A binder for this site on a bacterial ChlI/MoxR AAA lid domain-containing protein faces two kinds of chemistry at once. The helices expose nonpolar side chains, which prefer to be buried, alongside positively charged ones, which are costly to take out of water.

Target sequence: MPAAGFVIRYAMRIARLTRPGTQDGEAPDPNVPDFVKKYVTWGAGPRAGQNLILAAKARALLRGRTYVATEDVKAVAMPVMRHRVVTNYNADADRVTPDEIVRKLLALVPARATE

Starting design, a 71-residue minibinder: SNAARRRELAERLIIFILLYLIRNGPGTSESELFRESRKWVRENGHLSDSTIRRIVRLGVRTFNIDRRLMQ

Predicted complex (target, then binder):
Amino acid sequence: MPAAGFVIRYAMRIARLTRPGTQDGEAPDPNVPDFVKKYVTWGAGPRAGQNLILAAKARALLRGRTYVATEDVKAVAMPVMRHRVVTNYNADADRVTPDEIVRKLLALVPARATE
Amino acid sequence: SNAARRRELAERLIIFILLYLIRNGPGTSESELFRESRKWVRENGHLSDSTIRRIVRLGVRTFNIDRRLMQ
């Protein structure tokens, strides 16, 4: 089951935006939010976007669909990303969790390019 | 409704299975996945054993098909 390009790009962007700086030889997304820079030591690795798509495909299949939508990516984002984002002492002090960081990113990034 | 709750639980279970496979590797047996899934379901709601096995097989199939694309 293939995923449409915009769904793949959405998932990859969510994963990239968890990275506050250069990781695995890849420069950070130019729009990395300040809260990621403040709270994240190490963002999700290069396979995280693929894992989001994998989980989203499984969700779509369970719902009787043969296609993946950005709603599927959003629904699986927190459990997939929870253990792939490493927060720092600032996050501990402010009681900011990886789930909260992911939730804020999902709210910030439009599901489609024009959103 | 009970159908909507079972669907939600099944969706949470498939995510559990995929994450388990990511952590423990593709060599994880279906027997191990079934046992761990039953434990997880017991703590989170109710699904029949036949439903759990079906979801385990779906998770394994999904993981194996897409694994080659994750290189």

Every structure and outcome here comes from a prediction model, not a measurement, and real binding may differ. Each round applies substitutions to the best design so far, the incumbent. The starting design cannot be placed reliably on the target, so its contacts are unknown.

Round 1. What happens when F63I and D66A remove an aromatic ring and a negative charge from the binder's third helix?

Prediction: Computed affinity stays about the same, and the starting design remains the incumbent. The placement is still uncertain, leaving no contacts to interpret.

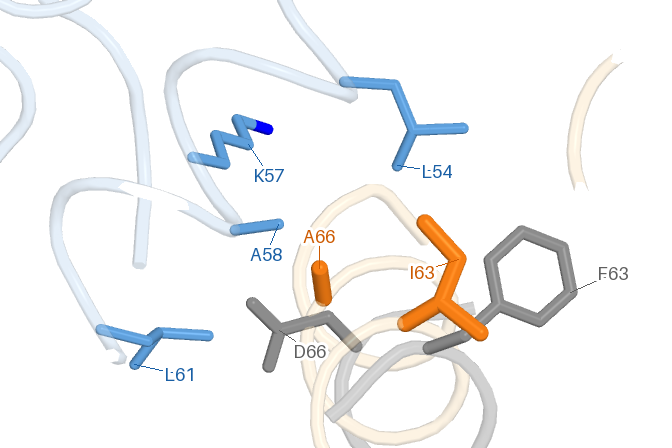
F63I and D66A near target Leu54, Lys57 and Leu61, with the old binder laid onto the new pose, old side chains gray, new ones orange and target residues blue. Throughout, dashed lines are the polar contacts of just the one model drawn; the text goes by what most predictions agree on, which may be fewer bonds.

Round 2. What if D66A comes instead with I15L, Y20F and I22A in the first helix?

Prediction: This variant is predicted to bind worse and is dropped. Neither design has a dependable pose that could explain why.

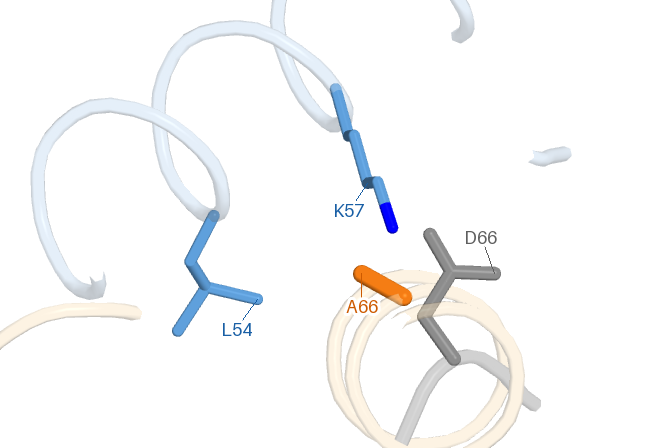
D66A beside target Leu54 and Lys57, with the old binder overlaid on the new pose.

Round 3. How does the first helix respond to I14V, which trims one carbon, and R23D, which reverses a charge?

Prediction: The modelled interface improves, and both substitutions carry forward. A defined pose emerges, with binder Val14 against target Ala58 and Leu62, and binder Asp23 forming a salt bridge to target Arg84. Replacing repulsion with attraction plausibly helps, though the two substitutions cannot be judged separately.

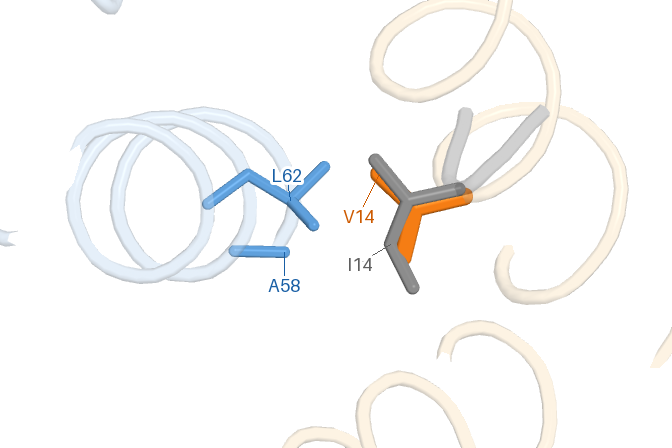
I14V beside target Ala58 and Leu62.

Round 4. Binder Glu11 lies against target Arg59, Leu62 and Arg63, forming salt bridges with both arginines, while binder Ile15 touches target Val76 and Pro79. What do E11D and I15M do?

Prediction: Predicted affinity decreases sharply, and the pose becomes uncertain. Aspartate keeps the charge but may be too short to reach its partners, and flexible methionine may fit less snugly than isoleucine.

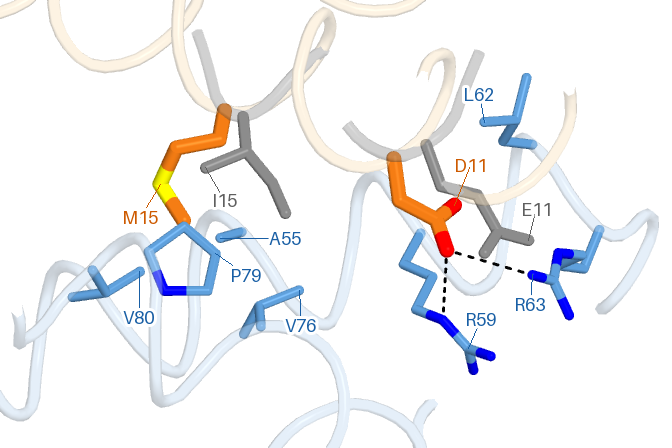
E11D and I15M among target Arg59, Arg63, Val76 and Pro79.

Round 5. Binder Arg7 sits near the like charge of target Arg63, and binder Leu18 rests on target Leu54 and Ala55. What if R7E and L18F join E11H and D23S, which replace both salt-bridging acids?

Prediction: The set is computed to be highly unfavorable, with no reliable placement. Losing the salt bridges may outweigh any relief from repulsion at binder position 7.

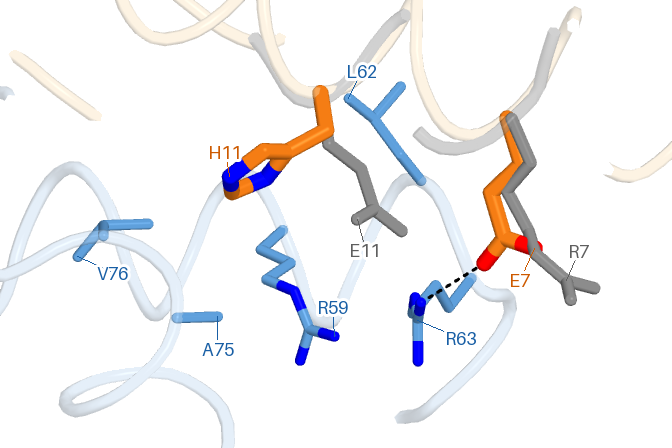
R7E and E11H near target Arg59, Leu62 and Arg63.

Round 6. What about E11A, at the glutamate paired with target Arg59 and Arg63, plus V14L, at the valine touching target Ala58 and Leu62?

Prediction: The modelled interface deteriorates badly, leaving no clear pose. Alanine cannot form a salt bridge, and leucine may crowd a spot that suits valine.

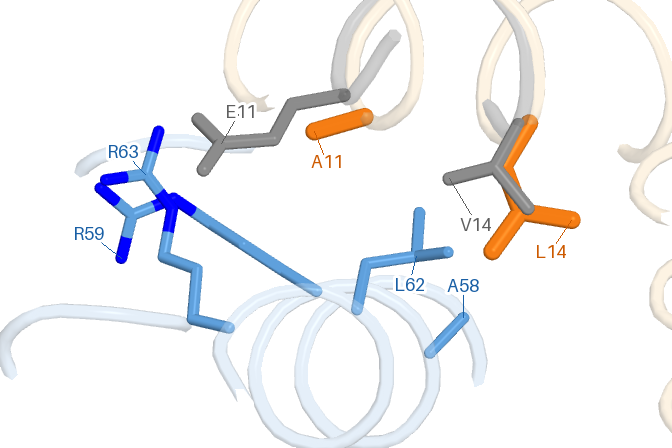
E11A and V14L facing target Ala58, Arg59, Leu62 and Arg63.

Round 7. E11D shortens that same glutamate, while L18P replaces the leucine lying on target Leu54 and Ala55. How does the pair fare?

Prediction: It is predicted to bind far worse, and its position on the target is unresolved. Proline lacks the backbone NH that helical hydrogen bonding needs, so it may distort the first helix, although E11D could also be responsible.

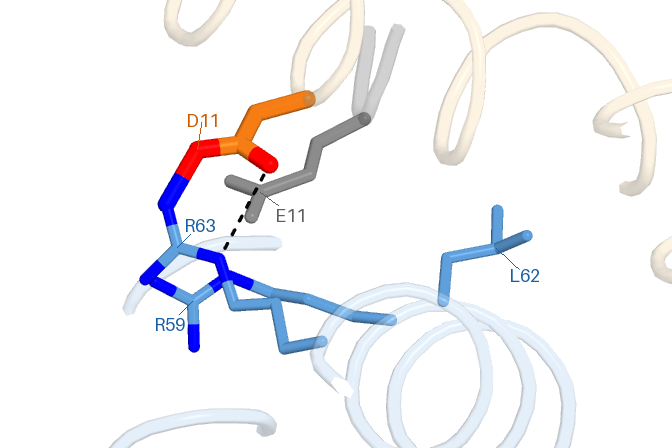
E11D beside target Arg59, Leu62 and Arg63.

Round 8. Binder Leu18 covers target Leu54 and Ala55, and binder Ile22 leans on target Asn51. What comes of shrinking both with L18V and I22A?

Prediction: Predicted affinity increases greatly, making this the incumbent. The pose shifts: binder Val18 keeps contact with target Leu54, and binder Ala22 makes a backbone hydrogen bond with target Arg47. Binder Leu19 and Leu69 now reach target Asn51 and Met1, respectively. Binder Arg7 no longer sits close to target Arg63, while binder Glu11 loses some packing but keeps its salt bridges. Smaller side chains may let the helix settle better. I22A also appeared in the unfavorable round 2, so context probably matters.

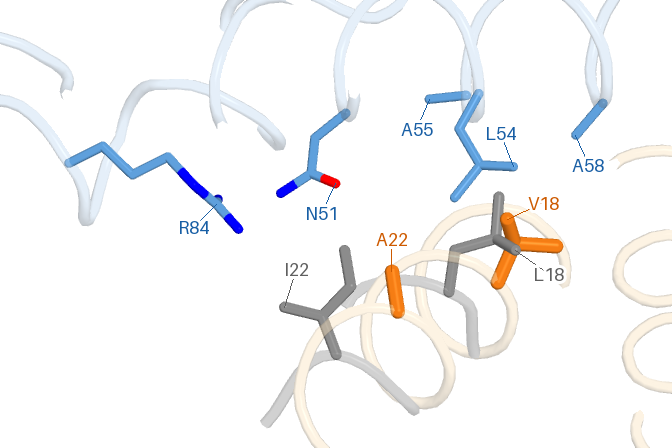
L18V and I22A near target Asn51, Leu54 and Ala55.

Round 9. Binder Glu11 pairs with target Arg59 and Arg63, and binder Val14, Ala22 and Phe63 meet target Leu62, Arg47 and, faintly, Leu54, respectively. What follows from E11D, V14G, A22V and F63W?

Prediction: The combination is computed to be strongly unfavorable, and no trustworthy pose remains. Glycine offers no side chain for packing and tends to loosen helices, but any of the four could contribute.

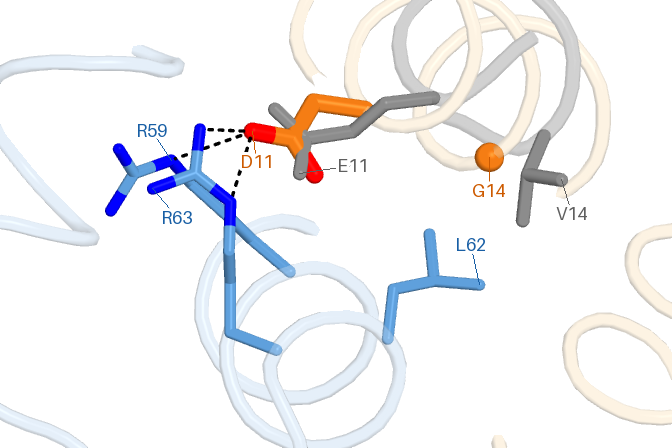
E11D and V14G opposite target Arg59, Leu62 and Arg63.

Round 10. Binder Leu19 nestles against target Asn51 and Val80, and binder Asp66 against target Leu54 and Lys57. What is the effect of two tyrosines, L19Y and D66Y?

Prediction: The variant is expected to bind much worse and cannot be placed with confidence. One or both rings may be too large for the available space.

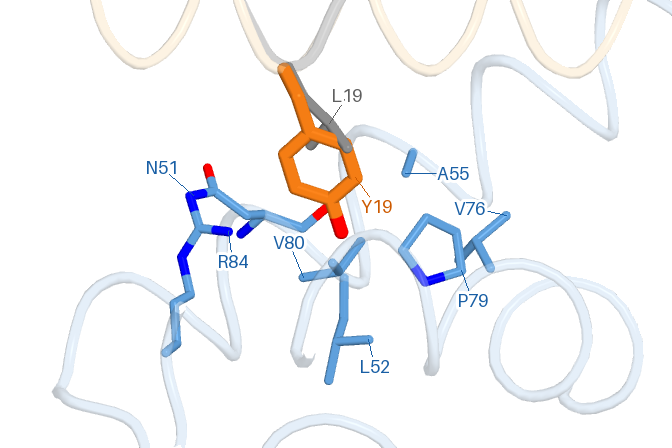
L19Y near target Asn51, Ala55 and Val80, with the variant laid onto the earlier design's pose.

Round 11. Binder Asp23 pairs with target Arg84, binder Leu58 touches target Leu62, and binder Asp66 lies on target Leu54 and Lys57. Glu36, in the binder's second helix, has no consistent target contact. Where do D23E, E36V, L58K and D66A lead?

Prediction: The modelled interface improves greatly, and all four enter the incumbent. Binder Glu23 forms salt bridges with target Arg47 and Arg84 and a hydrogen bond with target Asn51, probably thanks to its extra carbon of reach. Binder Lys58 still touches target Leu62, while binder Ala66 only grazes the surface and Val36 stays clear. Binder Leu19, Ile65 and Met70 gain contacts with target Pro79, Leu61 and Ile53, respectively. The glutamate is an appealing explanation, but its share is not isolated.

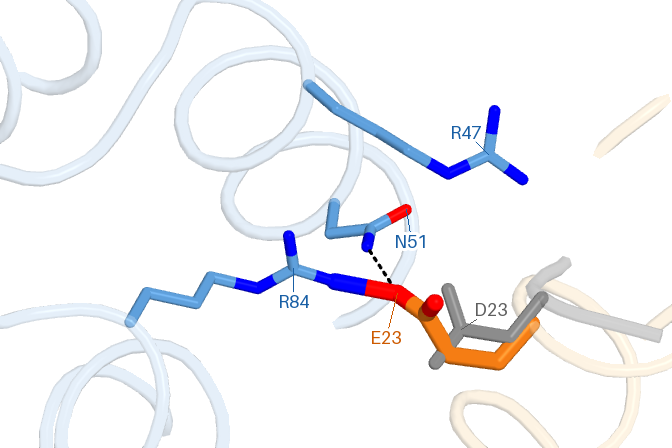
D23E with target Arg47, Asn51 and Arg84.

Round 12. Binder Ile65 contacts target Leu61, and binder Met70 spreads over target Gln50, Ile53, Leu54 and Lys57. What happens with the more polar I65R and M70H?

Prediction: Predicted affinity is essentially unchanged, so the incumbent stays. Binder Arg65 still meets target Leu61, presumably through its hydrocarbon stem, but binder His70 makes no lasting contact. New packing of binder Thr62 on target Leu62, and binder Ala66 on target Lys57, may compensate.

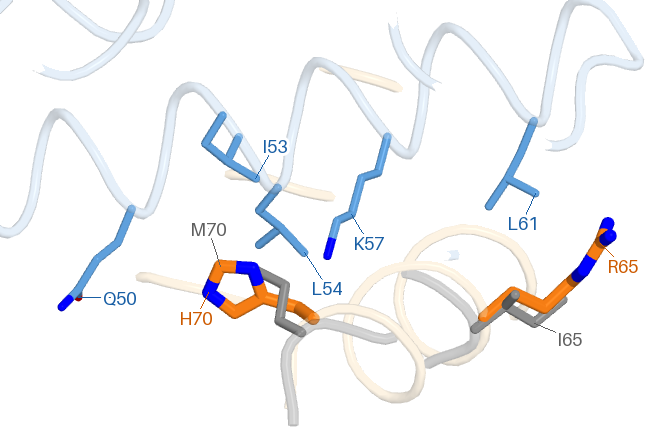
I65R and M70H near target Gln50, Ile53, Leu54, Lys57 and Leu61.

Round 13. Binder Ala66 skims target Leu54, Lys57, Ala58 and Leu61. Binder Leu69 touches target Met1 and makes a backbone hydrogen bond with target Lys57. How do A66F and L69Y play out?

Prediction: The design is predicted to bind worse. Binder Phe66 presses on all four target neighbors, but binder Tyr69 disengages. In the first helix, Ile15 gains target Ala55, yet Ile15 and Val18 lose target Ala58, and Leu19 loses target Pro79. Filling one gap may disturb the fit elsewhere.

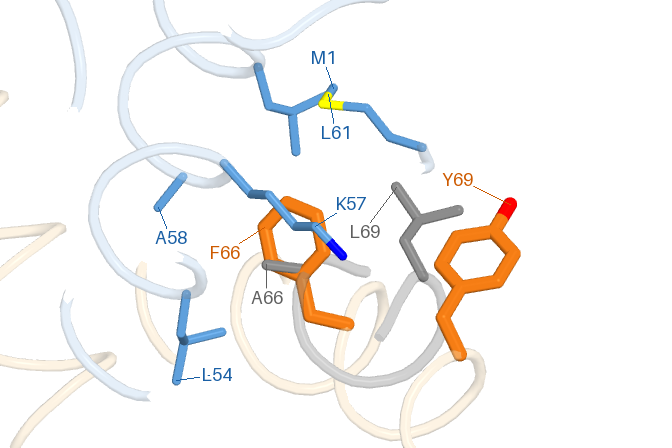
A66F and L69Y among target Met1, Leu54, Lys57, Ala58 and Leu61.

Round 14. Binder Arg67 only brushes target Leu54. What if R67Y accompanies L69A, trimming the leucine that meets target Met1 and Lys57?

Prediction: The pair is computed to be roughly neutral and is not kept. Binder Tyr67 remains peripheral, and binder Ala69 keeps the target Met1 contact without the hydrogen bond, suggesting that this bond is dispensable.

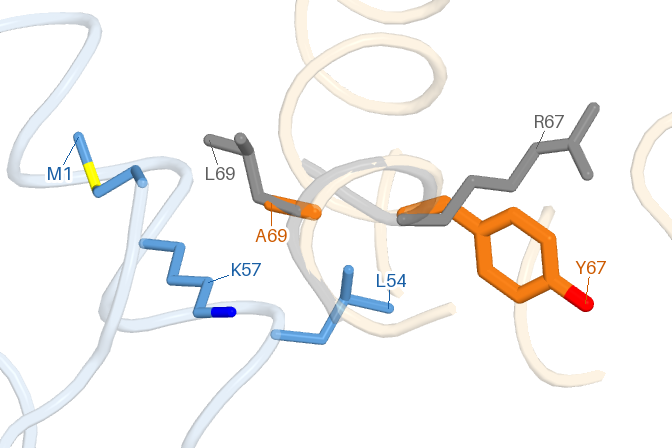
R67Y and L69A near target Met1, Leu54 and Lys57.

Round 15. Binder Glu11 now pairs with target Arg63, and binder Glu23 with target Arg47 and Arg84. What results from E11T and E23R, together with K58M beside target Leu62 and L69V beside target Met1?

Prediction: Predicted affinity decreases steeply. Binder Thr11 touches target Leu62 but has no salt bridge. The binder's Arg23 loses steady contact, its Met58 and Val69 make only glancing ones, and its Leu19 and Met70 lose some packing. Placing a positive charge by two target arginines is a likely contributor.

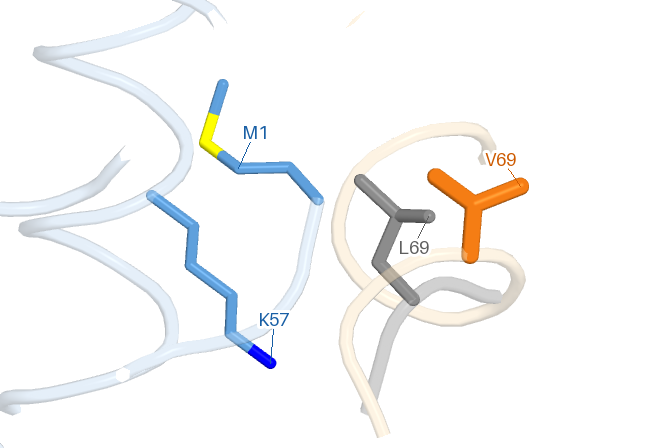
L69V beside target Met1 and Lys57.

Round 16. Binder Ile15 sits on target Ala58, Arg59 and Val76, and binder Leu19 on target Asn51, Ala55, Pro79 and Val80. What do I15V and L19F do alongside E11S and A22M, which alter the partners of target Arg63 and Arg47?

Prediction: The modelled interface deteriorates severely, with no dependable pose. A missing salt bridge and extra bulk at binder positions 19 and 22 are plausible causes.

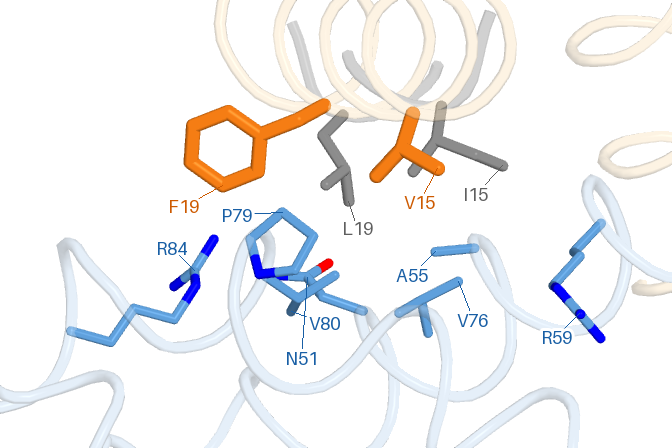
I15V and L19F near target Asn51, Ala55, Arg59, Val76 and Val80.

The best design of the series is the one from round 11, predicted to bind far better than the start and with a confidently modelled interface. It carries I14V, L18V, I22A, R23E, E36V, L58K and D66A.

Final sequence: SNAARRRELAERLVIFIVLYLAENGPGTSESELFRVSRKWVRENGHLSDSTIRRIVRKGVRTFNIARRLMQ

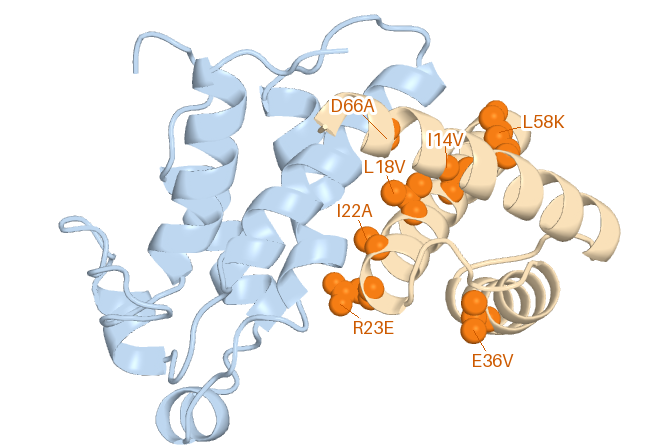
The whole final complex, with the target pale blue, the binder pale orange and side chains that differ from the start as orange spheres.

For this target, the predictions favor a first helix with a nonpolar face and an acid at each end of that face. Binder Glu11 pairs with target Arg63, and binder Glu23 engages target Arg47, Arg84 and Asn51. Every variant replacing Glu11, even with aspartate, is predicted to bind far worse, though each carries other substitutions too. Between the acids, the favored binder side chains are small to medium and aliphatic: Val14, Ile15, Val18, Leu19 and Ala22, which together cover target Leu54, Ala55, Ala58, Leu62, Val76 and Val80.

The binder's third helix adds packing through Lys58, Thr62, Phe63, Ile65, Leu69 and Met70, with a small alanine at 66, and it appears more forgiving at positions 65, 67, 69 and 70. The predictions argue against a positive charge at binder position 23, aromatic rings at 18, 19 or 66, and glycine or proline within the first helix's binding face.